The starting design is a 64-residue minibinder whose two helices lie against a response regulator receiver domain-containing protein from Pseudoxanthomonas indica.

Target sequence: MMMTKHEPATQARLLLVEDDAALAEVTTDLLRSFGHAVVHANSVRKALELARSREFDLAVLDVNVDNHLVFPVARKLGIAGVPFMFMSGTPGTAVPSEFRGRPFLFKPYRPRDMLRTLSTLTLKAG

Starting binder: MLSEEERREIEEETRTFGEQMAFYAEILELLLESGASREVIEELLARVRARVERFLRSLRRKLQ

All structures and binding outcomes here are computed predictions, untested by experiment. Target residues are labelled as such, and all others belong to the binder.

On the first helix, F23, Y24, I27, L30 and L31 cover a nonpolar patch that includes target V26, L30, F34 and P111. Beside it, E26 and E33 form salt bridges with target R110 and R112, respectively. From the second helix, R47 pairs with target E25 and D29. Each design is made from, and compared with, the best so far, called the baseline.

## Design 1

With E19N+Y24V, the binder's predicted hold on the target loosens. N19 gives up the contact of E19 with target P108, while the smaller V24 still meets target V26. Farther along, L30 loses target F34 and L115. Thinner packing may explain the decline, though neither change is isolated.

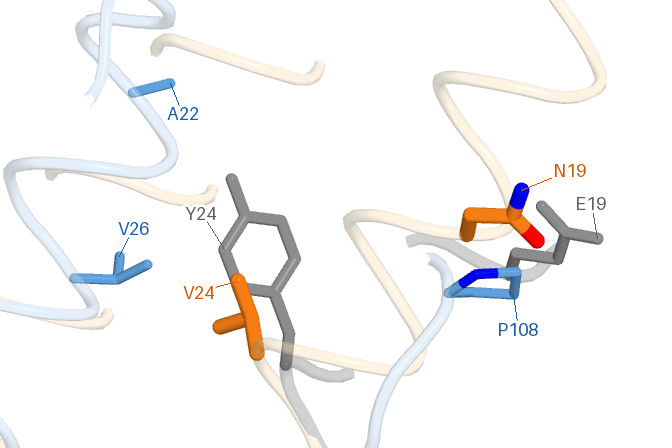
Y24V and E19N near target A22, V26 and P108, with old side chains gray, new ones orange and target residues blue. Throughout, dashed lines are the polar contacts of just the one model drawn; some don't hold up in repeat predictions, and the text doesn't count them.

## Design 2

Predicted affinity for the L31I+E33R variant goes down sharply. Position 33 trades its salt bridge to target R112 for a positive charge beside it, a likely source of repulsion. Position 31 moves from target L30 to target S33, with which S34 loses contact.

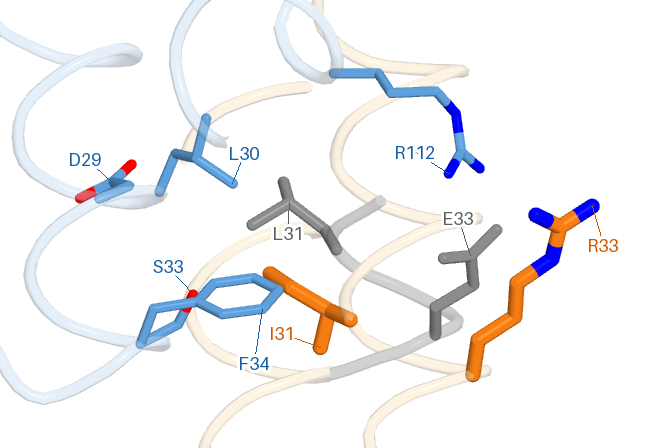
L31I and E33R with target L30, S33, F34 and R112.

## Design 3

In the presence of S34A+V40T, modelled binding appears enhanced. A34 gives up a hydrogen bond to target S33 but still rests against target S33 and F34, and T40 touches target D29 as valine did. Alanine may suit the helix, and threonine its polar neighbour, but the contacts show no clear cause. Both changes enter the baseline.

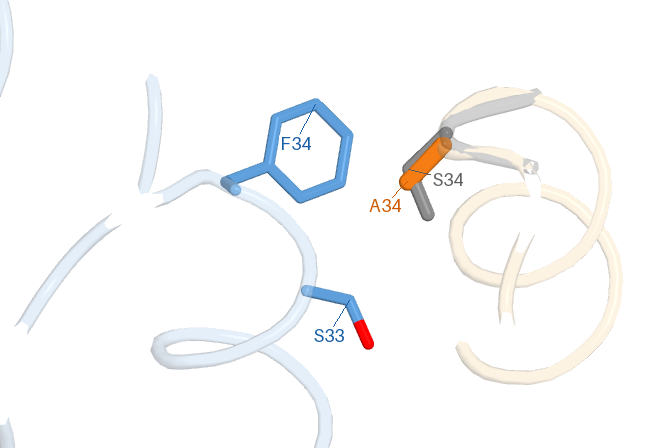
S34A beside target S33 and F34.

## Design 4

The E33L+R47Q pair seems to do little to predicted binding, and is not kept. Both positions lose salt bridges, but Q47 hydrogen-bonds to target E25 and the backbone of target A22, while E26 takes over the pairing with target R112. These replacements plausibly offset the losses.

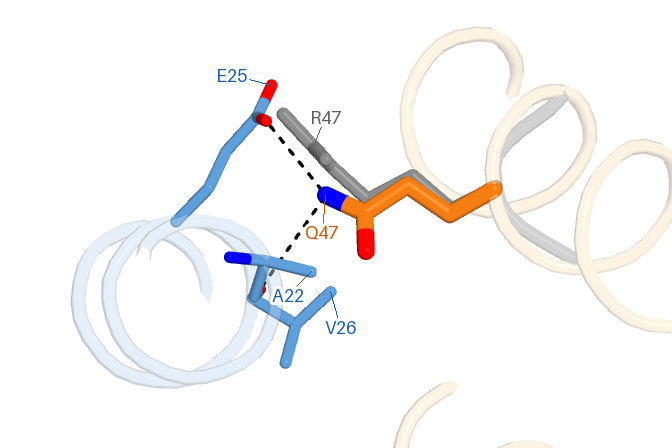
R47Q with target A22, E25 and V26.

## Design 5

Here L31F+L44I+R47E is examined. Computed binding is greatly diminished, and the binder cannot be placed reliably. In the baseline, L31 and L44 touch target L30 and V26, and R47 pairs with target E25. Reversing that charge beside an acidic surface is a plausible cause, although the three effects cannot be separated.

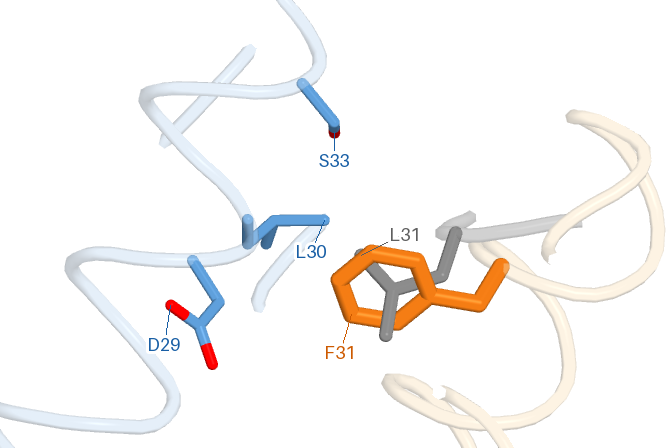
L31F with target D29, L30 and S33.

## Design 6

With Y24M+E26R+T40I, the predicted hold loosens severely, leaving no dependable model of the complex. The changes remove a ring from beside target V26, a hydroxyl from beside target D29, and the acidic partner of target R110. An arginine facing target R110 and R112 may be especially costly.

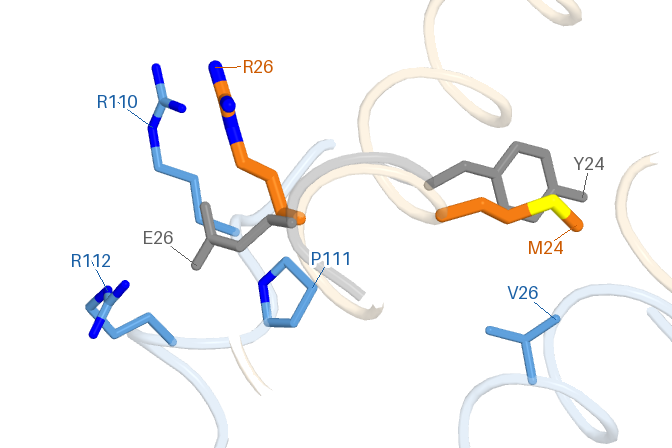
E26R and Y24M with target V26, R110, P111 and R112.

## Design 7

Predicted affinity for the E43P+L44M variant falls steeply. The contacts do not explain this: P43 removes a negative charge near target D29, and M44 still touches target V26. Proline, which lacks a backbone amide hydrogen, may disrupt the second helix.

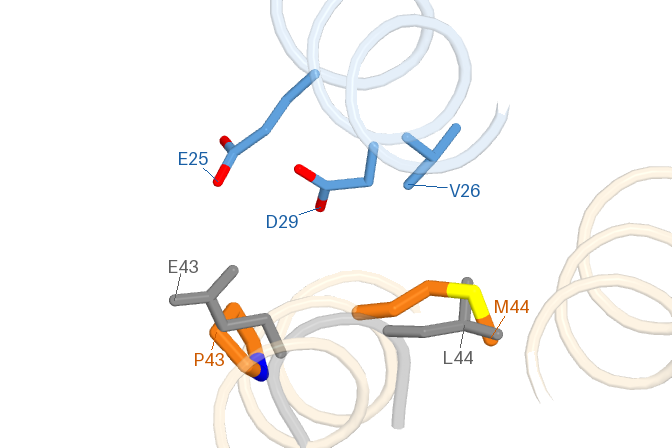
L44M and E43P near target E25, V26 and D29.

## Design 8

In the presence of F17L+L31F, predicted binding appears enhanced. The binder shifts, and F31 lies against target S33 and F34, whereas leucine met target L30. Q20 gains hydrogen bonds to target E25 and the backbone of target A22, perhaps outweighing contacts lost by F23, E26 and I27. Position 17 makes no lasting target contact but could act indirectly. Both changes are carried forward.

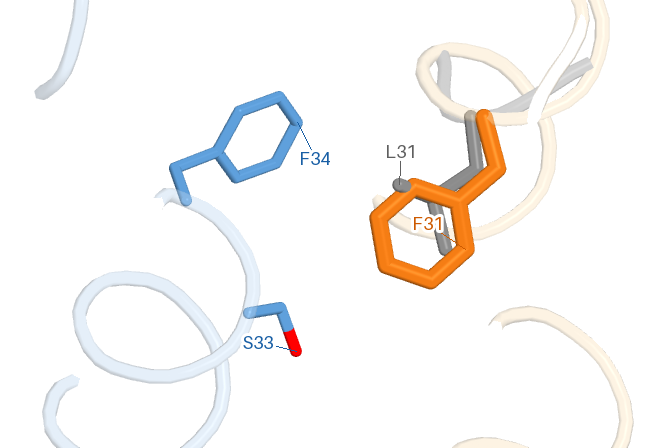
L31F beside target S33 and F34, with the old binder laid onto the new pose.

## Design 9

The L30A+R47Y pair seems to hurt predicted binding badly, and the binder's placement becomes uncertain. Alanine is probably too short to replace L30 against target P111 and R112. Tyrosine, being neutral, cannot reproduce the salt bridge that R47 makes with target D29 in this baseline.

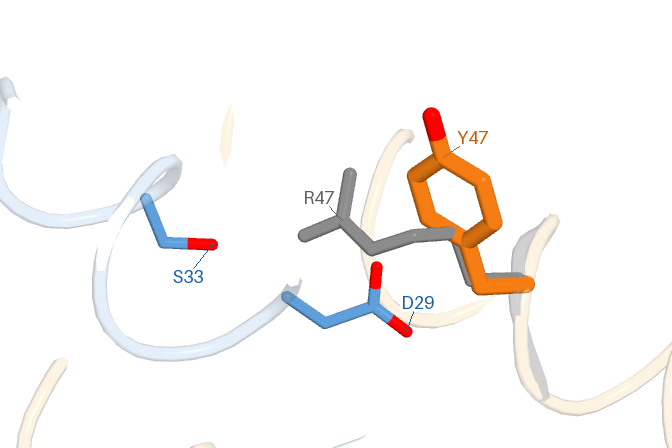
R47Y near target D29 and S33, with the variant laid onto the earlier design's pose.

## Design 10

Here E26V+L30M is examined. Modelled binding is much diminished. M30 extends its packing to target F34 and L115, but V26 cannot form the salt bridge with target R110, and I27 loses target P111. The added nonpolar contact apparently fails to compensate.

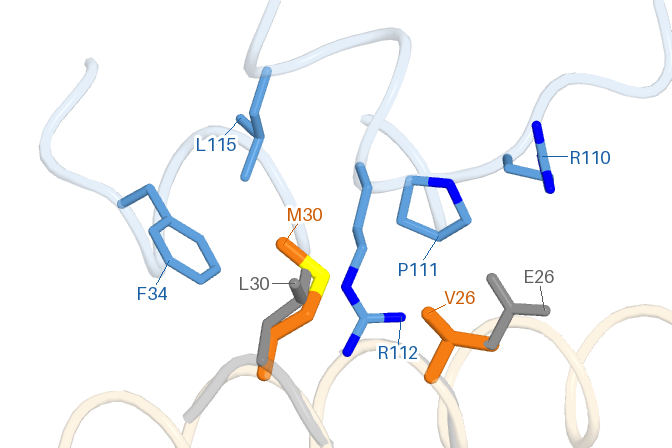
L30M and E26V with target F34, R110, P111, R112 and L115.

## Design 11

With E6T+F31L, the computed hold loosens. The binder shifts as L31 leaves target S33 and F34 and returns to target L30. Some earlier contacts come back, but Q20 loses its hydrogen bonds to target A22 and E25. Position 6 lies off the interface, making F31L the likelier cause.

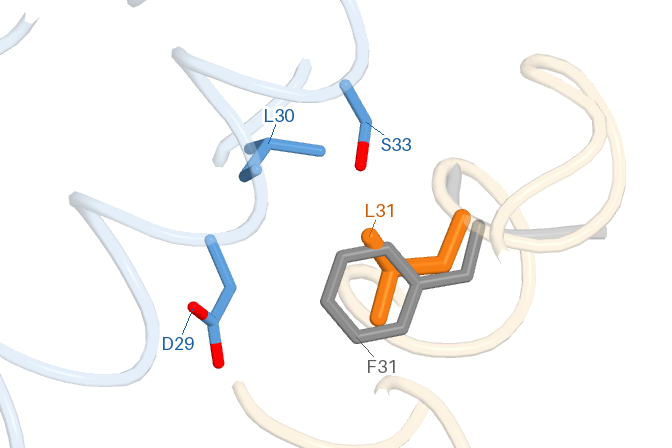
F31L near target D29, L30 and S33, with the old binder laid onto the new pose.

## Design 12

Predicted affinity for the F31L+L44I+V48A variant goes up. This time L31 stays against target S33 and F34. I44 reaches target D29 and S33, where the baseline's leucine makes no lasting contact, and E26 regains its hydrogen bond to the backbone of target R112. Position 48 remains off the interface. The second-helix changes may let leucine fit this pose, suggesting that the preference at position 31 depends on its surroundings. All three join the baseline.

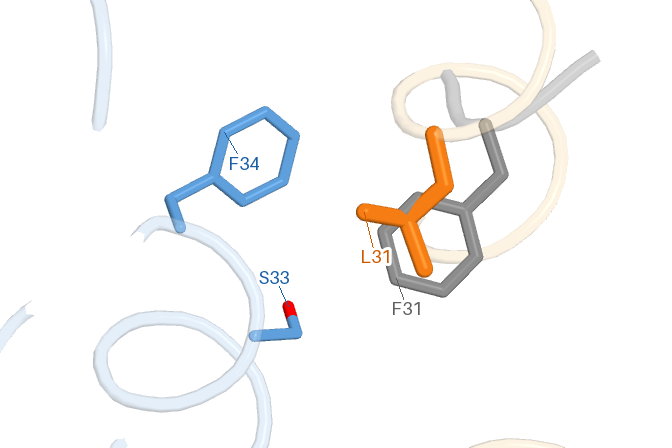
F31L beside target S33 and F34.

## Design 13

In the presence of Q20W+R54H, modelled binding appears greatly diminished. The bulky W20 lies against target L23 and P108, abandoning the hydrogen bonds to target A22 and E25, while H54 loses the salt bridge to target E25. The binder shifts, and Y24 loses a hydrogen bond to target D29. The new packing seems a poor substitute for this polar network.

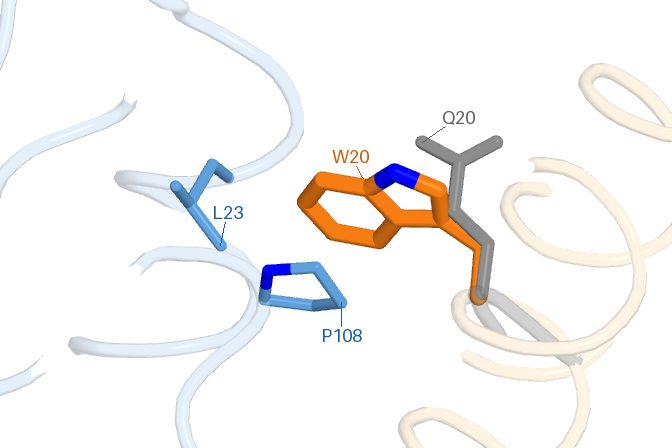
Q20W with target L23 and P108, with the old binder laid onto the new pose.

## Design 14

The G18K+A25G pair seems to leave predicted binding much as it was. Neither position engages the target before or after, and the baseline stands.

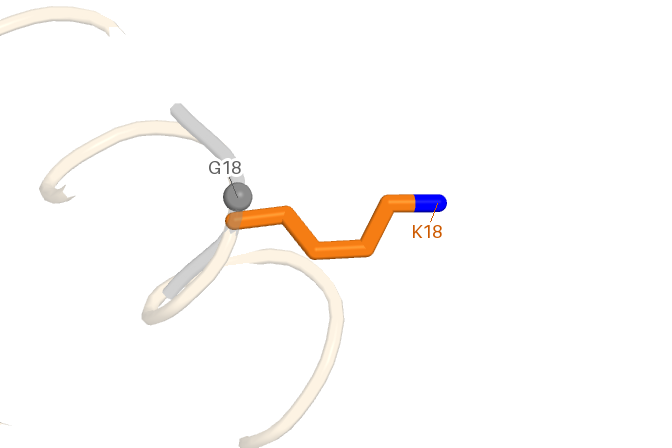
G18K, with no target residue close enough to draw.

## Design 15

Here E26F+T40K+R54N is examined. Predicted binding is strongly diminished. F26 still touches target P111 but loses the salt bridge to target R110 and the backbone hydrogen bond to target R112. N54 no longer pairs with target E25, and I44 loses target D29 and S33. A new hydrogen bond from K40 to the backbone of target S33 appears insufficient to offset these losses.

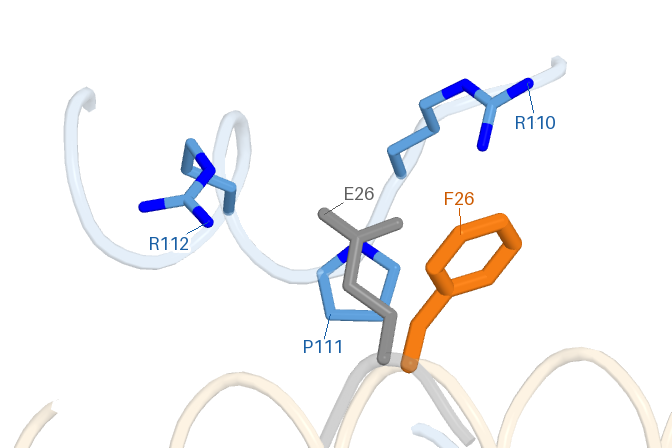
E26F with target R110, P111 and R112.

## Design 16

With E6T+R15E+E53R, the predicted hold is essentially unchanged, and the baseline is retained. None of these positions contacts the target consistently, which may be why even charge reversals are tolerated.

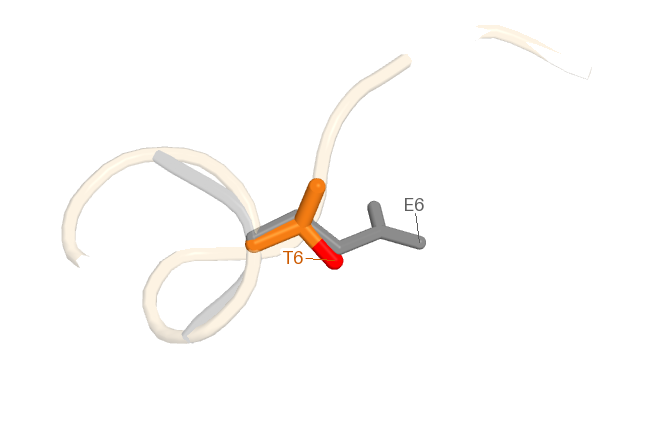
E6T, with no target residue near enough to show.

## Design 17

Predicted affinity for the A22E+L59I variant stays about the same. Old and new side chains alike lie outside the interface, and neither change is kept.

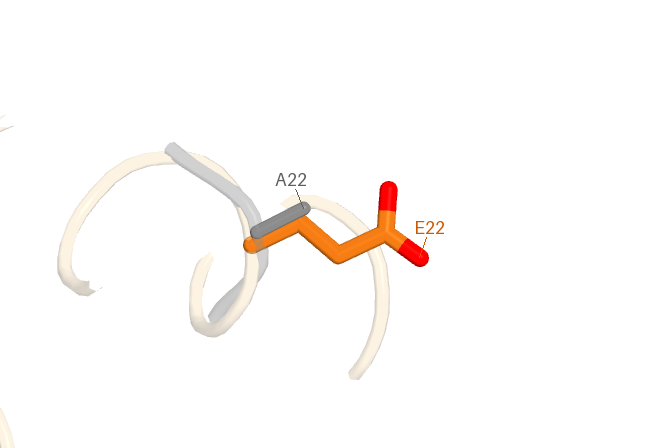
A22E, with no target residue within drawing range.

## What the target asks of a binder

The best design overall is design 12, which carries F17L+S34A+V40T+L44I+V48A relative to the start. Its interface is modelled with confidence, and its predicted binding is far better than that of the starting design.

Final binder: MLSEEERREIEEETRTLGEQMAFYAEILELLLEAGASRETIEEILARARARVERFLRSLRRKLQ

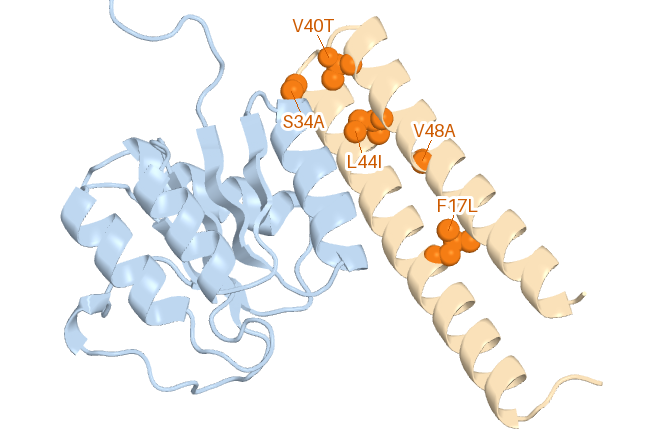
The whole final complex, with the target pale blue, the binder pale orange and side chains that differ from the start as orange spheres.

The predictions favor a nonpolar centre, with F23, I27, L30 and L31 covering target V26, L30, F34 and P111. Position 31 accepts leucine or phenylalanine depending on context. Nearby, A34, T40 and I44 belong to favorable combinations, though none is tested alone.

Around this centre, the predictions favor complementary polar groups. The basic side, target R110 and R112, calls for glutamate at position 26, while the salt bridge from E33 appears replaceable. The acidic side, target E25 and D29, suits hydrogen-bond donors and positive charges, supplied by Q20, Y24, R47 and R54.

Judging from changes made in combination, the things to avoid are like charges facing either side, replacement of E26, a shortened side chain at position 30, a bulky aromatic at position 20, loss of R54 and proline within the second helix.